Client: The target is an anti-sigma factor antagonist from the Bacteroidota/Chlorobiota group, with this sequence: MHNPSVMSFSVEPLNAETVVIRVGKALDFRNAAEFKAICQEQVQNGVRNFILDFSETGILDSTGLGAIFSLYRQVSPRNGQVVFASVSRPVQVVVQLTRTYKVFRQFPTVEAAQEALQQT

The starting binder is a nanobody, numbered sequentially along its chain: DVQLVESGGGLVQPGGSLRLSCAASGDVSSINAMGWYRQAPGKQRELVATILSSGRENYADSVKGRFTISRDNAKNTVYLQMNSLRPEDTAVYYCNAFRFLSPVSFKKYWGQGTLVTVSS

Modelled complex:
Amino acid sequence: MHNPSVMSFSVEPLNAETVVIRVGKALDFRNAAEFKAICQEQVQNGVRNFILDFSETGILDSTGLGAIFSLYRQVSPRNGQVVFASVSRPVQVVVQLTRTYKVFRQFPTVEAAQEALQQT
Amino acid sequence: DVQLVESGGGLVQPGGSLRLSCAASGDVSSINAMGWYRQAPGKQRELVATILSSGRENYADSVKGRFTISRDNAKNTVYLQMNSLRPEDTAVYYCNAFRFLSPVSFKKYWGQGTLVTVSS
Repeated sequence: MHNPSVMSFSVEPLNAETVVIRVGKALDFRNAAEFKAICQEQVQNGVRNFILDFSETGILDSTGLGAIFSLYRQVSPRNGQVVFASVSRPVQVVVQLTRTYKVFRQFPTVEAAQEALQQT
Repeated sequence: DVQLVESGGGLVQPGGSLRLSCAASGDVSSINAMGWYRQAPGKQRELVATILSSGRENYADSVKGRFTISRDNAKNTVYLQMNSLRPEDTAVYYCNAFRFLSPVSFKKYWGQGTLVTVSS
């Protein structure tokens, strides 16, 4: 499997305002533009809460992080949230080194993230 | 296109039960999640329950233990069994569904609503 085709994202709507985005193997300079386009379509469709599922993800670079922050800036004025679920050890290293945990809450599973978003 | 038609609303006394139905018709082969929202007079529309095509259910805290969502995939119909009804459950109940266009894109559909009144 080559990275661009294996890197295909998927979107699962949980409700009218919330989606899960399965990130796949990587979010980096090779596919960050695709990630941004997918998220922008969801925002246009009324979605404001995003659960990013990193369960299969081993690579996150600064371009990928920039795309996630771009999404955050789009949804936070609408009281929307971007949260991380199932963050792998390699991605956790990036989150810690960049202090990204100060902006994005993390949950052990998509299910835990969904429950937390319903409380707010 | 998809059409959603709710039925089963009505007047019921506190402590009573109702069962709502939502039938999807049209281009239904790629419907994923379905669910129920409600809107009381003067309030914003709020999530009640969702059910994924996998069968996974989620409920708002206010209805957990009293309401049950279920789905008949052969009929493309979702149900909401509402037990132990309270006056604060009075609202117009809306059915909602998502139809996948691709792994990363979907359309969102709403029904016209069915009124539930819980009153002595």

Consultant: All structures here are modeled, and every statement about binding is a prediction drawn from them, not a measurement.

Client: What does P103R do in the binder's CDR3?

Consultant: Predicted binding is stronger. Pro103 makes a backbone-to-backbone hydrogen bond with the target's Val11. Arginine keeps it, adds a hydrogen bond to the backbone of Phe9 and rests against Ser10. Its reach and its ability to donate hydrogen bonds probably help along this strand. The variant becomes the current lead.

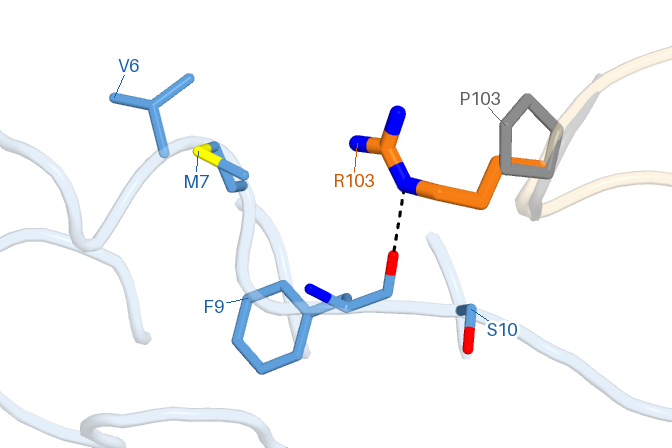
P103R near the target's Val6, Met7, Phe9 and Ser10, with the old side chain gray, the new one orange and target residues blue. The close-ups each come from a single predicted structure, whose polar contacts are dashed; the text goes by what most predictions agree on, which may be fewer bonds.

Client: And K108F, further along CDR3?

Consultant: That gives a large predicted loss. Lys108 lies against the target's Ala16 and Asn45 and hydrogen-bonds to the backbone of both. With phenylalanine, the complex has no reliable modeled arrangement, so its contacts are unknown. A ring cannot replace those bonds, which may explain the loss.

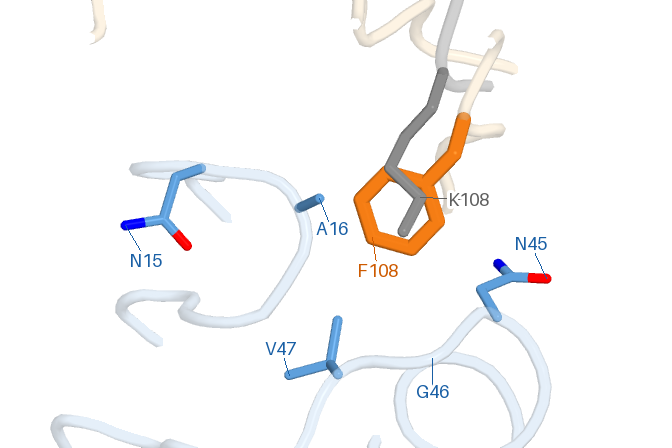
K108F beside the target's Ala16, Asn45 and Val47.

Client: What about F100R, in the same loop?

Consultant: Computed binding goes up. Phe100 sits against the target's Pro13, whereas arginine hydrogen-bonds to the backbone of Val11 and forms a salt bridge with Glu12. Polar pairing seems to suit this spot better than the ring does, even though the binder's Lys108 loses its close fit against Asn45. The current lead now carries P103R and F100R.

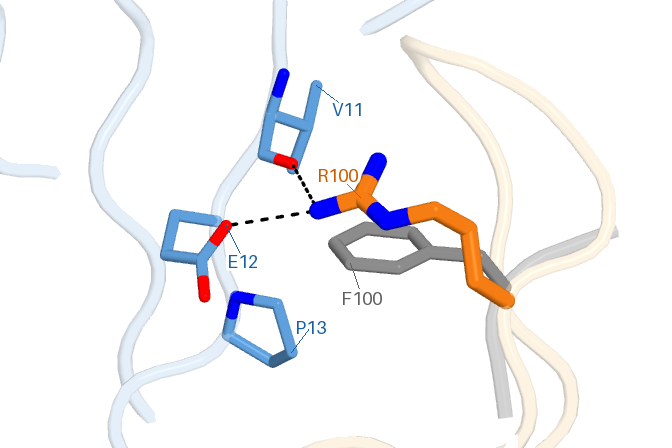
F100R with the target's Val11, Glu12 and Pro13.

Client: How does F98Y fare, also in CDR3?

Consultant: Predicted binding is much weaker. Like phenylalanine, tyrosine touches the target's Pro13, Asn15 and Ala16, and it adds hydrogen bonds to the backbone of Asn15 and Ala16. Those contacts do not explain the drop. Perhaps the site has trouble accommodating a longer, more polar side chain.

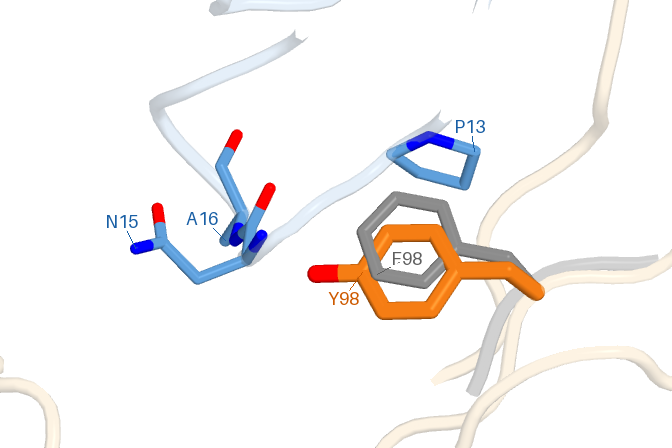
F98Y against the target's Pro13, Asn15 and Ala16.

Client: What happens with N32Y in CDR1?

Consultant: Computed binding goes down sharply. Asn32 only grazes the target's Glu12 and Pro13, while tyrosine presses against both and hydrogen-bonds to Glu12. However, the binder's Leu52 loses contact with Leu14, and its Val104 with Phe9. The larger side chain may disturb the fit elsewhere.

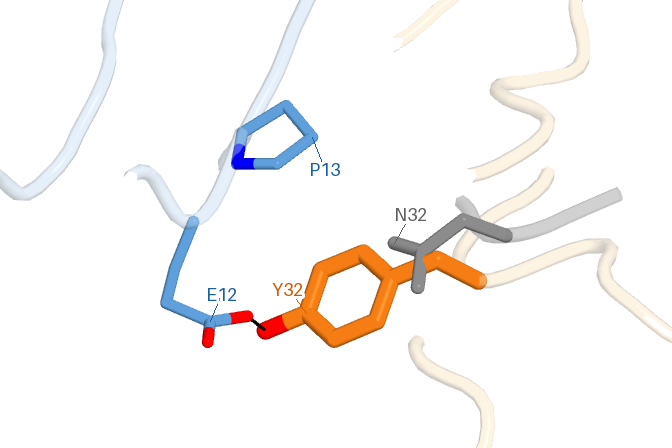
N32Y next to the target's Glu12 and Pro13.

Client: And T50R, in CDR2?

Consultant: The result is a large predicted loss. Thr50 touches the target's Asn15; arginine instead lies against Leu14 and hydrogen-bonds to its backbone. Meanwhile the binder's Leu47, Leu52 and Arg56 lose their contacts with Asn15, Leu14 and Glu111, respectively. Fitting in so long a side chain probably costs more than the new bond returns.

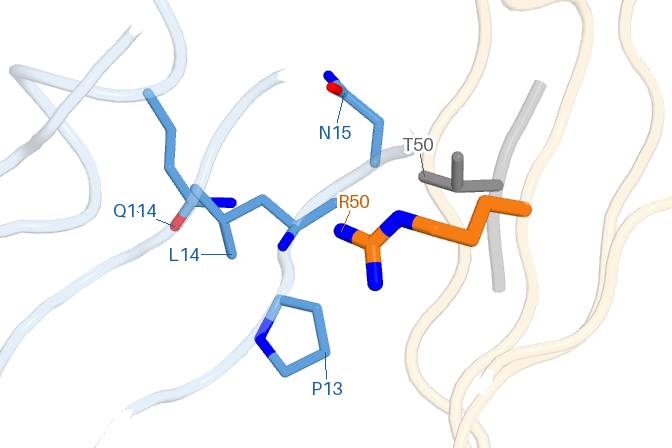
T50R among the target's Pro13, Leu14, Asn15 and Gln114.

Client: What does L52I do nearby?

Consultant: Predicted binding is essentially unchanged. Both isomers rest against the target's Leu14, although the binder's Leu47 slips away from Asn15. Either aliphatic shape appears to serve, and the current lead keeps leucine.

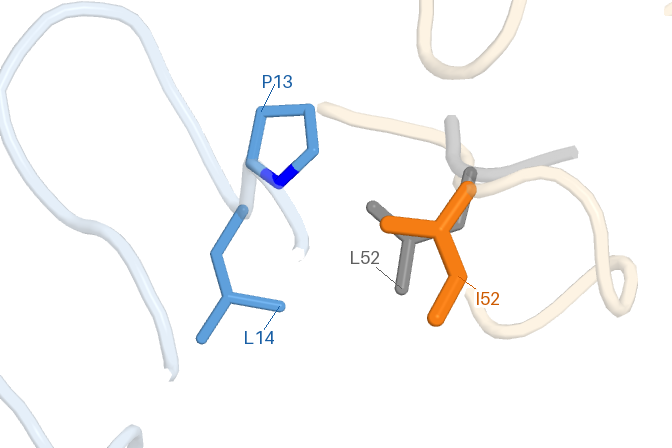
L52I beside the target's Pro13 and Leu14.

Client: And S53R, the next CDR2 position?

Consultant: Computed binding stays about level. Neither serine nor arginine makes a lasting contact with the target, so the added charge seems to find no partner. Serine stays.

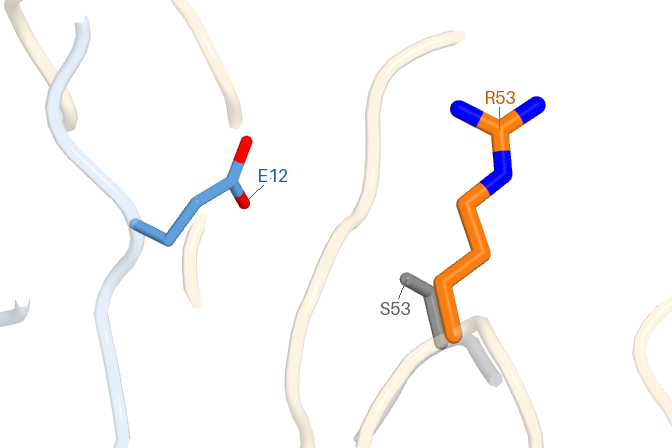
S53R shown with the target's Glu12.

Client: Back in CDR3, what about F98G?

Consultant: Predicted binding is far weaker. Glycine gives up the ring's contacts with the target's Pro13, Asn15 and Ala16, and the binder's Tyr59 loses its backbone hydrogen bond to Gln118. Removing the side chain probably leaves a gap and may loosen the loop.

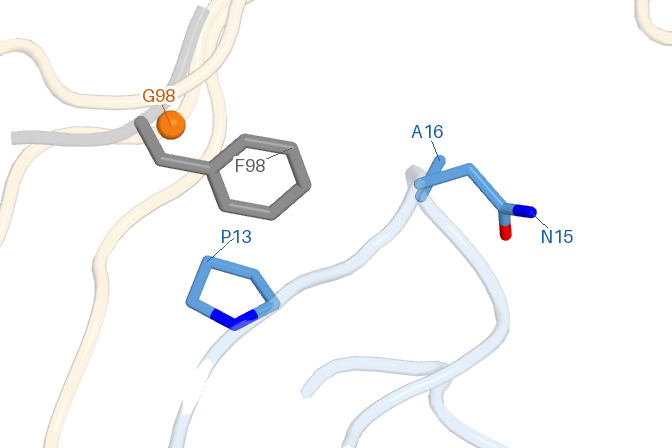
F98G facing the target's Pro13, Asn15 and Ala16.

Client: How does L52F in CDR2 compare?

Consultant: It brings a predicted loss. The ring touches the target's Leu14 just as leucine does, but the binder's Thr50 parts from Asn15. Since isoleucine is tolerated, the likely difficulty is the ring's extra bulk.

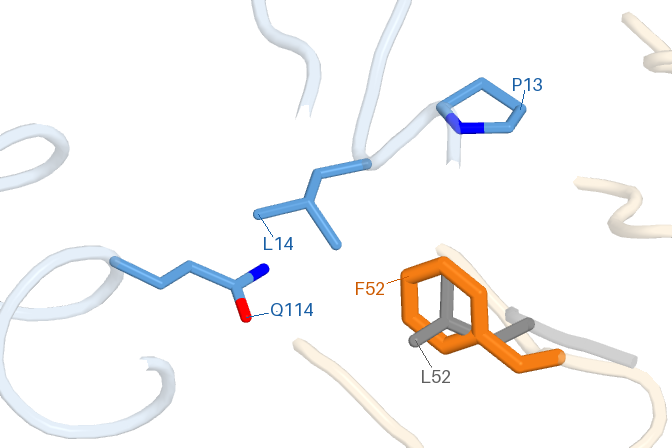
L52F near the target's Pro13, Leu14 and Gln114.

Client: What about N96R, at the base of CDR3?

Consultant: Computed binding goes down steeply. Asn96 has no persistent contact with the target, and the arginine variant yields no trustworthy model of the complex, so contacts cannot explain this. A long, charged side chain might crowd the interface or upset the loop.

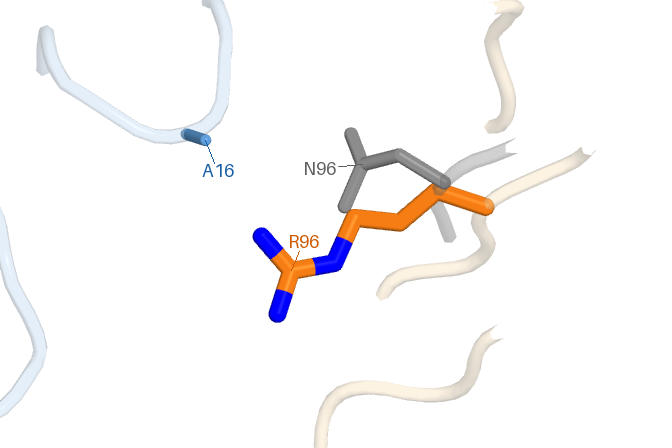
N96R shown with the target's Ala16.

Client: And V104L, in the middle of that loop?

Consultant: Predicted binding is weaker. Val104 nestles against the target's Phe9, Val11 and Ile38, with a backbone hydrogen bond to Gln42. Leucine keeps most of this but trades Val11 for Ser10, while the binder's Leu47 picks up Gln118. Branching further from the backbone may fit this hydrophobic patch less well.

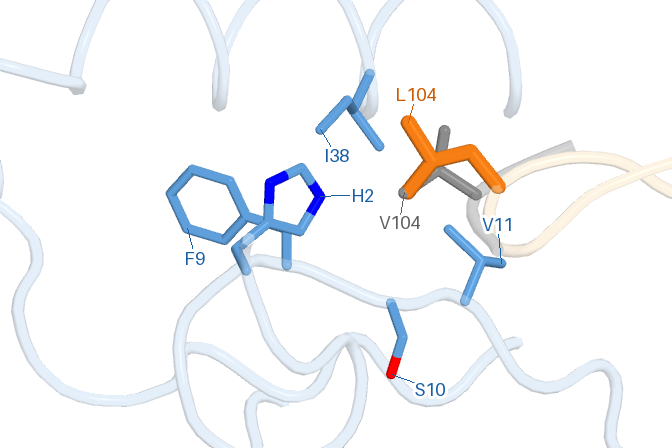
V104L among the target's Phe9, Ser10, Val11 and Ile38.

Client: What does K108N do in CDR3?

Consultant: There is a large predicted loss. Asparagine only brushes the target's Ala16 and Asn45, losing lysine's hydrogen bonds to their backbone. New bonds from the binder's Asn32 to Glu12, and from its Phe106 backbone to Asn45, do not compensate. Together with K108F, this suggests the position needs both reach and a donor at the tip.

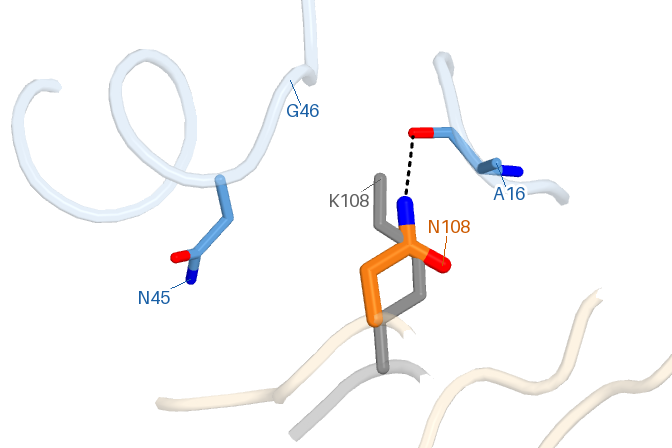
K108N near the target's Ala16, Asn45 and Gly46.

Client: What is the effect of R56D in CDR2?

Consultant: Computed binding goes down. Arg56 lies along the target's Glu111 and hydrogen-bonds to Gln114, both in a helix. Aspartate holds on to neither, and the binder shifts its position. A short, negative side chain is probably a poor match for this acidic neighborhood.

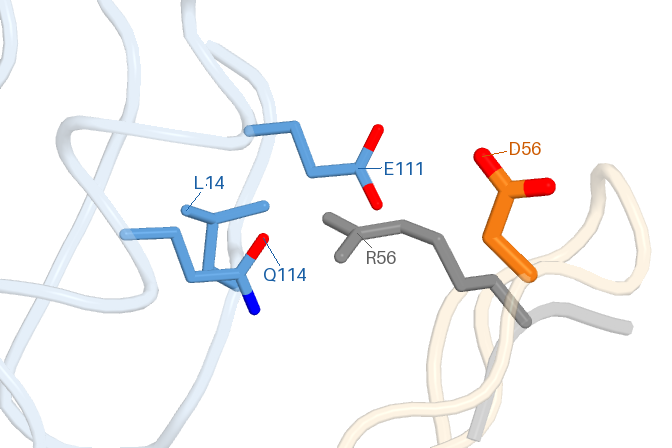
R56D with the target's Leu14, Glu111 and Gln114.

Client: And F98V, in CDR3?

Consultant: This is a predicted gain. Valine keeps the contacts with the target's Pro13 and Asn15 but not Ala16. Elsewhere on the binder, Asn32 gains a hydrogen bond to the Pro13 backbone, Asn58 gains one to Glu115, and Asp61 meets Gln119. Leu47 and Thr50 leave Asn15, and Tyr59 loses its bond to Gln118.

Considering tyrosine and glycine too, a compact nonpolar side chain may fill the site while letting the binder settle differently. F98V joins the two arginines in the current lead.

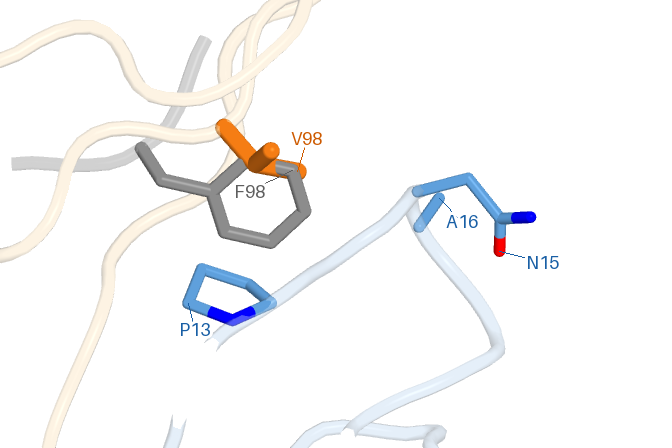
F98V beside the target's Pro13, Asn15 and Ala16.

Client: On that background, what does N32L do in CDR1?

Consultant: Predicted binding is much weaker. Leucine still touches the target's Pro13 but cannot make asparagine's hydrogen bond to its backbone, and a new contact between the binder's Phe106 and Val11 does not offset that. With the tyrosine result, this points to a preference for a small polar side chain.

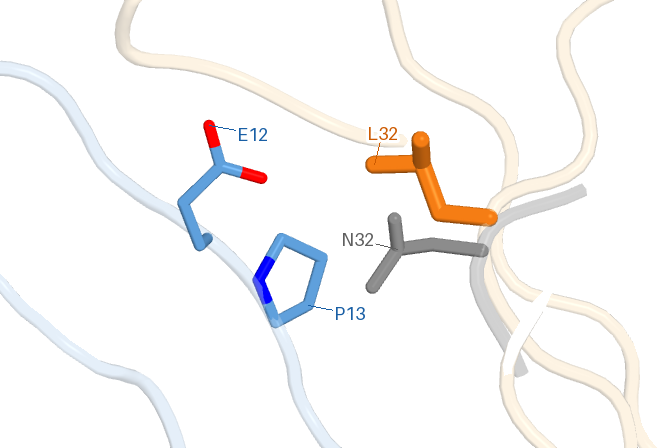
N32L next to the target's Glu12 and Pro13.

Client: And V104I in CDR3?

Consultant: Computed binding hardly moves. In the current lead, Val104 touches the target's Ile38 and makes its backbone hydrogen bond to Gln42. Isoleucine keeps both and also reaches Val11. Unlike leucine, it shares valine's branching next to the backbone, which may be why it is tolerated. Valine stays.

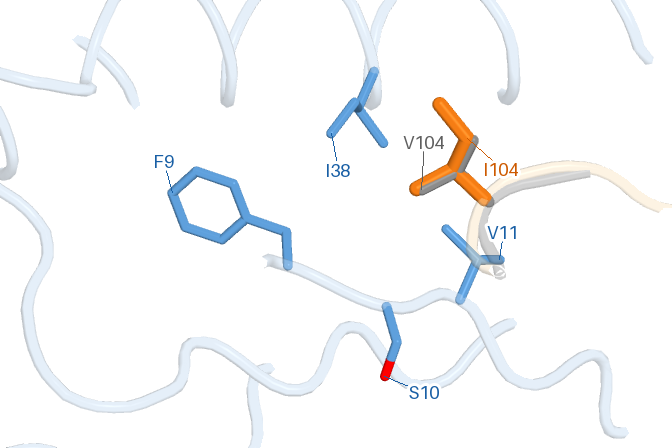
V104I among the target's Phe9, Ser10, Val11 and Ile38.

Client: Which design comes out best overall?

Consultant: The one carrying P103R, F100R and F98V. Its predicted binding is far stronger than the starting design's, and its interface is modeled with confidence.

Its sequence is: DVQLVESGGGLVQPGGSLRLSCAASGDVSSINAMGWYRQAPGKQRELVATILSSGRENYADSVKGRFTISRDNAKNTVYLQMNSLRPEDTAVYYCNAVRRLSRVSFKKYWGQGTLVTVSS

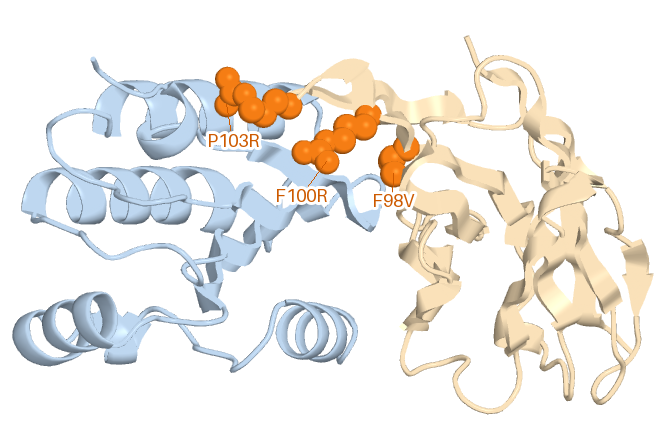
The whole final complex, with the target pale blue, the binder pale orange and the side chains that differ from the start as orange spheres.

Client: So what does this target want from a binder?

Consultant: The predictions favor a CDR3 that follows the target from Ser10 to Ala16 and bonds to its backbone. Arginine suits binder positions 100 and 103, both of which hydrogen-bond to Val11 in the final model, although the earlier links to Glu12 and Phe9 do not persist. Position 98 favors compact, nonpolar valine against Pro13 and Asn15. Position 104 takes valine or isoleucine against Ile38, and position 108 favors lysine, long enough to reach the backbone of Ala16 and Asn45.

Outside CDR3, the favored choices are asparagine at 32 for the Pro13 backbone, leucine or isoleucine at 52 against Leu14, and arginine at 56 by Glu111 and Gln114. Other modeled contacts go untested by substitution. The binder's Tyr37 and Trp110 flank Ala16, its Phe106 covers Pro13, Val19 and Val47, and its Asn58 and Lys64 engage Glu115.

The predictions argue against arginine at 50 or 96, tyrosine or leucine at 32, a ring at 52, aspartate at 56, glycine or tyrosine at 98, leucine at 104, and phenylalanine or asparagine at 108. Tyrosine at 32 or 98 and arginine at 50 each add hydrogen bonding yet lower computed binding, so a new bond appears to help only when its side chain also fits the surrounding interface.